Editing a minibinder against ribosomal protein uL11

The site on large ribosomal subunit protein uL11, from therian mammals, posed a problem of mixed chemistry. Arginines projected from its strands, lysines lined a nearby loop, and its helices set small hydroxyl groups among hydrophobic side chains. A minibinder of 90 residues had to meet all these surfaces at once.

Target sequence: MPPKFDPNEIKVVYLRCTGGEVGATSALAPKIGLLGLSPKKVGDDIAKATGDWKGLRITVKLTIQNRQAQIEVVPSASALIIKALKEPPRDRKKQKNIKHSGNITFDEIVNIARQMRHRSLARELSGTIKEILGTAQSVGCNVDGRHPHDIIDDINSGALECPAS

Starting binder sequence: GEPISLDSGIYMIYRYFRNGDREKAEEVLKRLENKGDLVALELADMLEIIINNIPEEDRQFVKDYIIALYEKYGDDDPEWVKERIAILRQ

All structures were computed, and each effect on binding was a prediction from the modelled interface, not a measurement. Every step edited the best design so far, here called the template.

At the start, binder helix 1 lay against target A77, Q137 and S138. Binder helix 3 ran from the strands bearing target R16 and R57 to the helical patch around target I82 and V139, while binder D77 and W80 also approached target R57.

The first step was I50->K + N52->Y, and this variant was predicted to bind much less strongly than the template. K50 stayed against target S138 and added a hydrogen bond to the backbone of target V139, while position 52 moved from target K99 to N97. Binder I49 lost its hydrophobic contacts, and binder Y11 its hydrogen bond to target Q137. Partly burying a lysine may have been costly, but neither edit was tested alone.

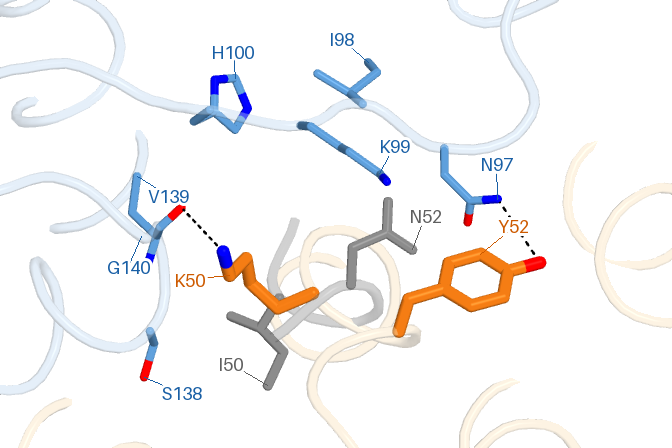
I50->K + N52->Y near target N97, K99, S138 and V139, with old side chains gray, new ones orange and target residues blue. These views use one predicted model apiece and draw its polar contacts as dashes; only those that persist from model to model count as bonds in the text.

With I49->T, computed affinity was higher than the template's. Isoleucine had touched target I82 and V139, and the smaller threonine kept only V139. Elsewhere, binder D45 gained a salt bridge to target R57 and binder D7 a hydrogen bond to target T135, although binder Y11 lost its bond to target Q137. The benefit may therefore have come from how the surrounding interface settled. T49 was carried forward.

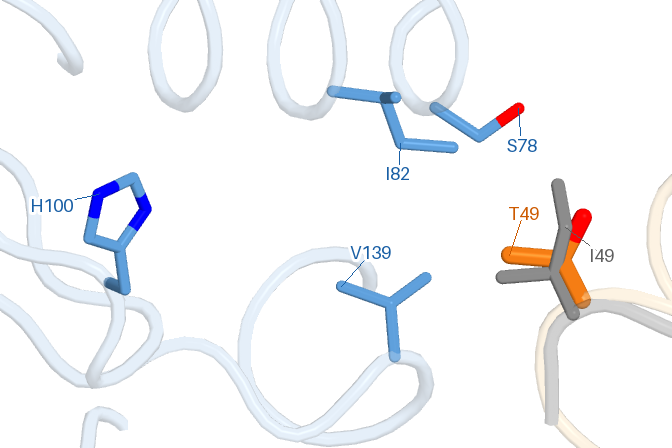
I49->T beside target S78, I82, H100 and V139.

The pair D45->W + W80->D lowered predicted affinity sharply. D45 had formed salt bridges with target R16 and R57, whereas tryptophan merely lay against them and target I58. D80 paired with target R92, but the binder shifted and its D77 lost the bridge to target R57. The new charge pair apparently could not replace those surrendered, and the template stood.

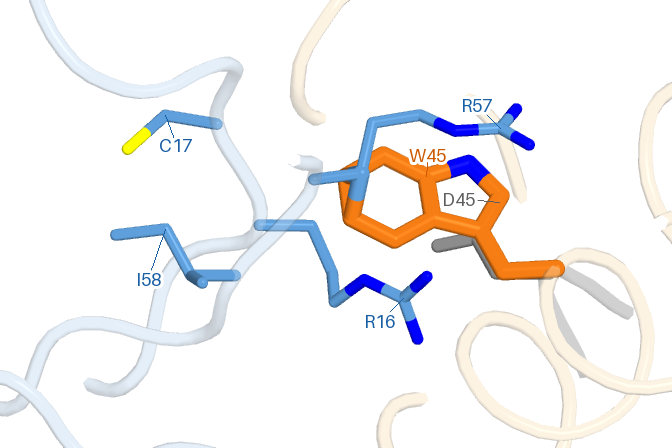
D45->W among target R16, R57 and I58.

Introduced into the template, D77->Q produced a large loss in predicted binding. Glutamine hydrogen-bonded to the backbone of target Y14 and R16, giving up the aspartate's salt bridge to target R57. A neutral amide was probably a poor substitute for a carboxylate beside so basic a surface. D77 was retained.

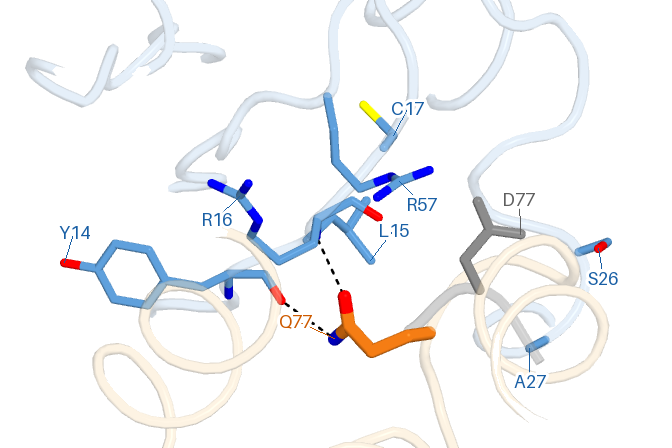
D77->Q near target Y14, L15, R16 and R57.

The next variant, W80->Y, was predicted to bind more strongly than the template. Tyrosine preserved the tryptophan's contact with target R57 and also rested against target R92. Aromatic rings associate well with the flat, charged end of arginine, which may explain a gain despite the loss of a salt bridge between binder E42 and target R119. Y80 joined T49 in the template.

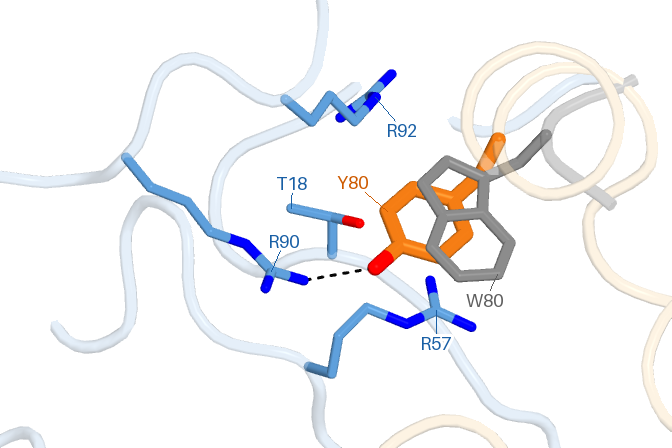
W80->Y with target T18, R57, R90 and R92.

For P78->T + R84->N, computed affinity was lower than the template's. Position 78 only grazed target A27 as either residue. R84 had hydrogen-bonded to the backbone of target R92, and the shorter asparagine found no lasting partner. That loss could have been responsible, as could removing proline from binder helix 5. Both edits were dropped.

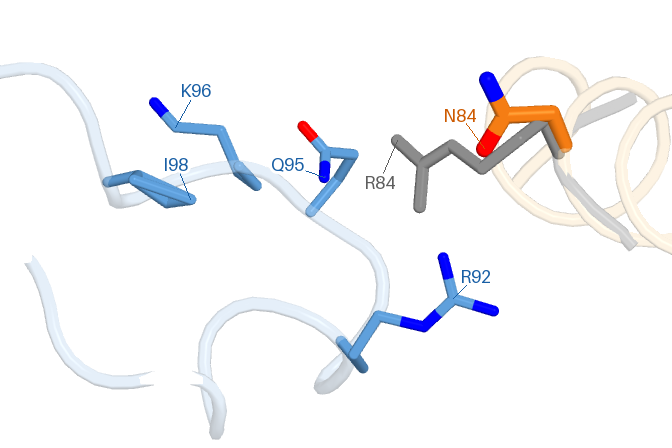
R84->N near target R92, Q95 and K96.

Together, I10->L + E48->F reduced predicted affinity. Position 10 remained at the fringe of target S138, while phenylalanine settled against target I98, which glutamate had scarcely reached. Binder D75 took over from D77 in pairing with target R57, and like charges drew close: binder D77 to target E21, and binder R84 to target R57. These repulsions may have outweighed the hydrophobic contact, and the pair was set aside.

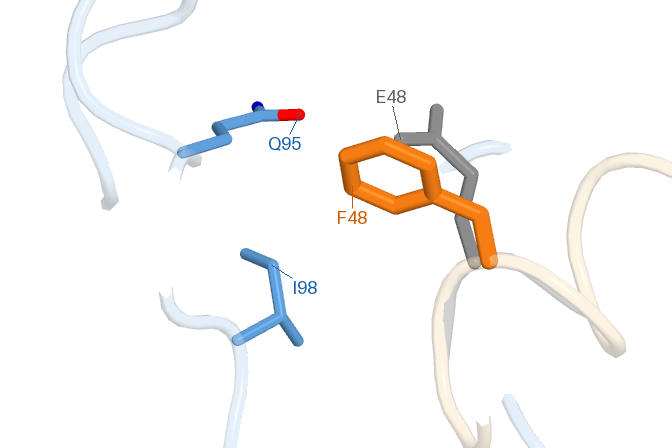
E48->F beside target Q95 and I98.

Placed in the template, Y14->L + Y80->W produced a large loss in modelled binding. Leucine still touched target S138 but lacked the tyrosine's hydrogen bond and contact with target Q137. W80 gave up target R92, and binder D45 lost its bridge to target R57. Undoing the earlier gain at position 80 probably explained part of the decline, with the lost Q137 interaction a plausible further cost. Both tyrosines stayed.

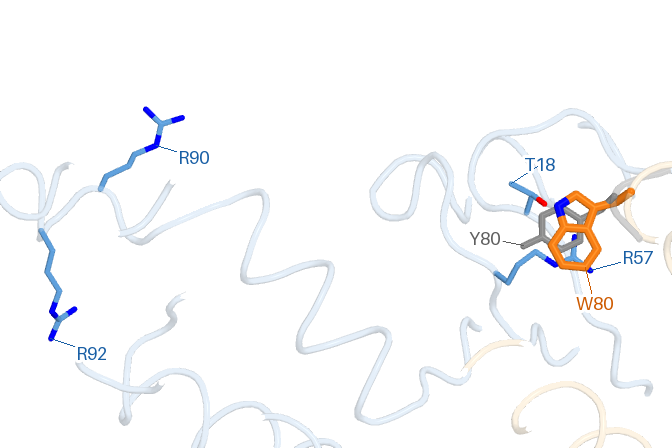
Y80->W with target T18, R57, R90 and R92.

The L41->Y variant was expected to bind less strongly than the template. Like leucine, tyrosine lay against target R16, and it added a hydrogen bond to target R57. However, binder D7, Y11 and L38 lost interactions with target T135, I152 and R16, respectively. Accommodating the larger ring seemed to cost more elsewhere than it earned locally, and L41 remained.

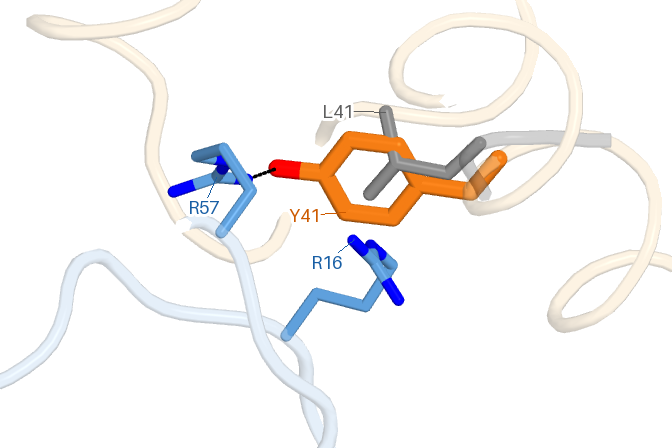
L41->Y beside target R16 and R57.

With E48->F alone, computed affinity was far lower than the template's. The marginal contact with target I98 gave way to no stable contact at all, and binder D77 again lost its bridge to target R57. Both F48 variants thus disturbed the same charge pair, a possible common cause. The earlier, milder decline suggested that I10->L had cushioned the effect, though its own contacts did not show how. E48 was kept.

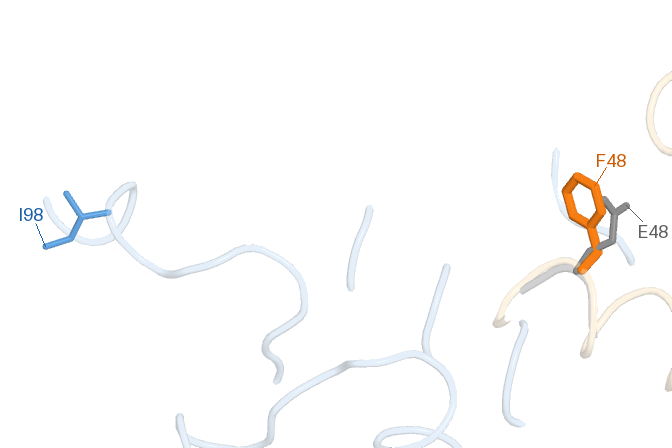
E48->F near target I98.

The combination M46->E + T49->I raised predicted affinity. Methionine had simply rested on target S78, whereas glutamate hydrogen-bonded to target S76 and S78, a natural match of carboxylate and hydroxyls. The restored isoleucine met target I82, which threonine had only brushed. Binder D7 and Y11 recovered their hydrogen bonds to target A77 and Q137. Since threonine had been favored alongside M46, either glutamate drove the gain or the preference at position 49 depended on its neighbor. Both edits entered the template.

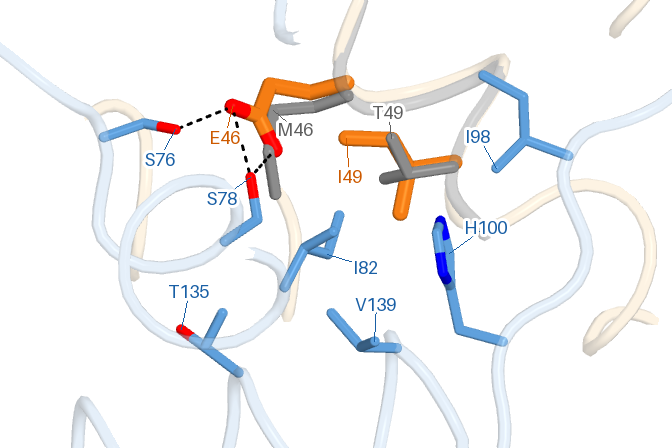
M46->E + T49->I among target S76, S78, I82 and V139.

Made in this template, D45->Y produced a large loss in predicted binding. Tyrosine kept contact with target R16 but could not reproduce the salt bridges to target R16 and R57. This single edit supported what the tryptophan variant had suggested, that position 45 probably needed its negative charge. D45 was retained.

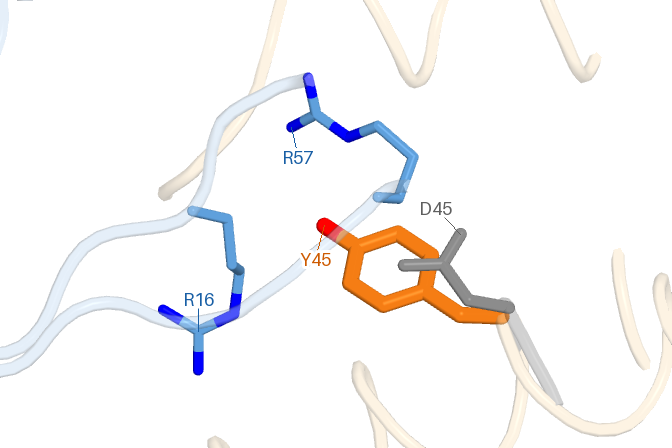
D45->Y beside target R16 and R57.

The I50->H variant was predicted to bind less strongly than the template. Histidine maintained the contact with target S138 and added a hydrogen bond to it. Yet the binder shifted, and its D7 and Y11 lost their bonds to target A77 and Q137. The local bond apparently came at the expense of helix 1, and I50 stayed.

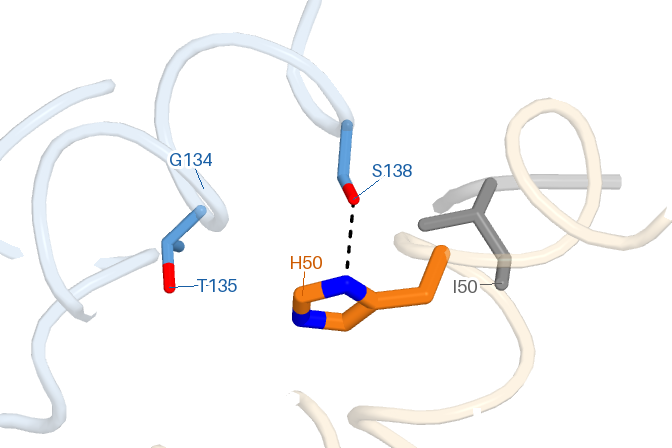
I50->H near target G134, T135 and S138.

For L38->E + E46->F, computed affinity was far below the template's. Leucine had nestled against target Y14 and T59, while glutamate hardly reached the strands. Phenylalanine touched target S78 and T135 but forfeited the serine hydrogen bonds. A charge had entered a nonpolar contact and a nonpolar ring a polar one, so either mismatch could have contributed. Neither edit was kept.

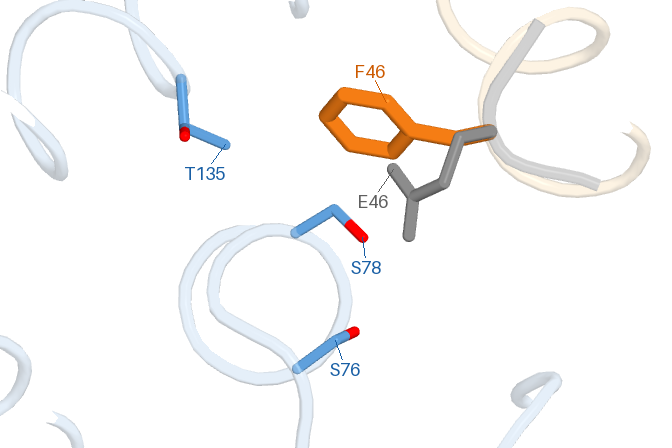
E46->F with target S76, S78 and T135.

The edit D7->A left predicted affinity about unchanged. Aspartate had touched target A77 and hydrogen-bonded to its backbone, whereas alanine only skimmed it. Binder S8 gained a hydrogen bond to target E131, perhaps compensating for this and for lost contacts with target T59. The template kept D7.

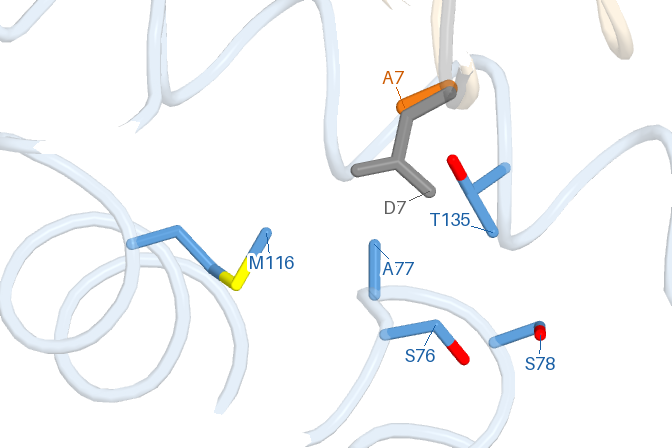
D7->A near target A77, M116 and T135.

The best design overall was therefore the starting binder with M46->E + W80->Y, position 49 having returned to isoleucine. It was predicted to bind far better than the start, and its interface was modelled with confidence.

Final binder sequence: GEPISLDSGIYMIYRYFRNGDREKAEEVLKRLENKGDLVALELADELEIIINNIPEEDRQFVKDYIIALYEKYGDDDPEYVKERIAILRQ

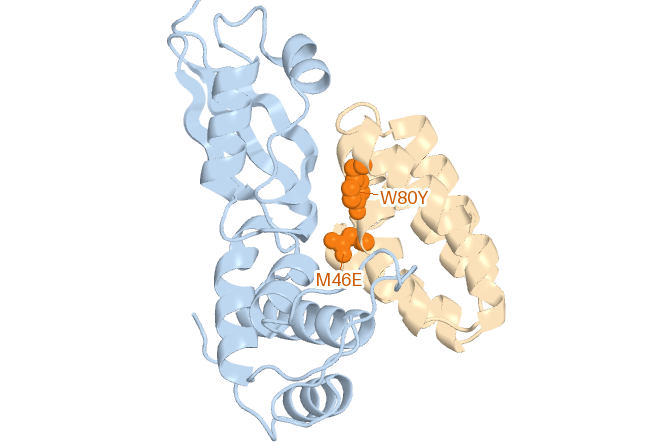
The final complex, with the target pale blue, the binder pale orange and the changed side chains, E46 and Y80, as orange spheres.

The predictions favored a binder that met target R16 and R57 with carboxylates, above all binder D45 and D77, accompanied by the untested E42. They preferred tyrosine to tryptophan at binder position 80, beside target R57, and favored binder E46 facing target S76 and S78, in combination with binder I49 against target I82. Aliphatic side chains were preferred to the alternatives tried at binder positions 41 and 50, and paired edits gave weaker support for keeping binder L38, Y14 and R84. Binder position 7 tolerated alanine.

The predictions disfavored aromatic replacements for binder D45 or E48, neutralizing binder D77, and larger polar side chains at binder positions 41 and 50. An added hydrogen bond or hydrophobic contact did not by itself improve predicted binding, and every variant that lost a salt bridge to target R57 fared worse.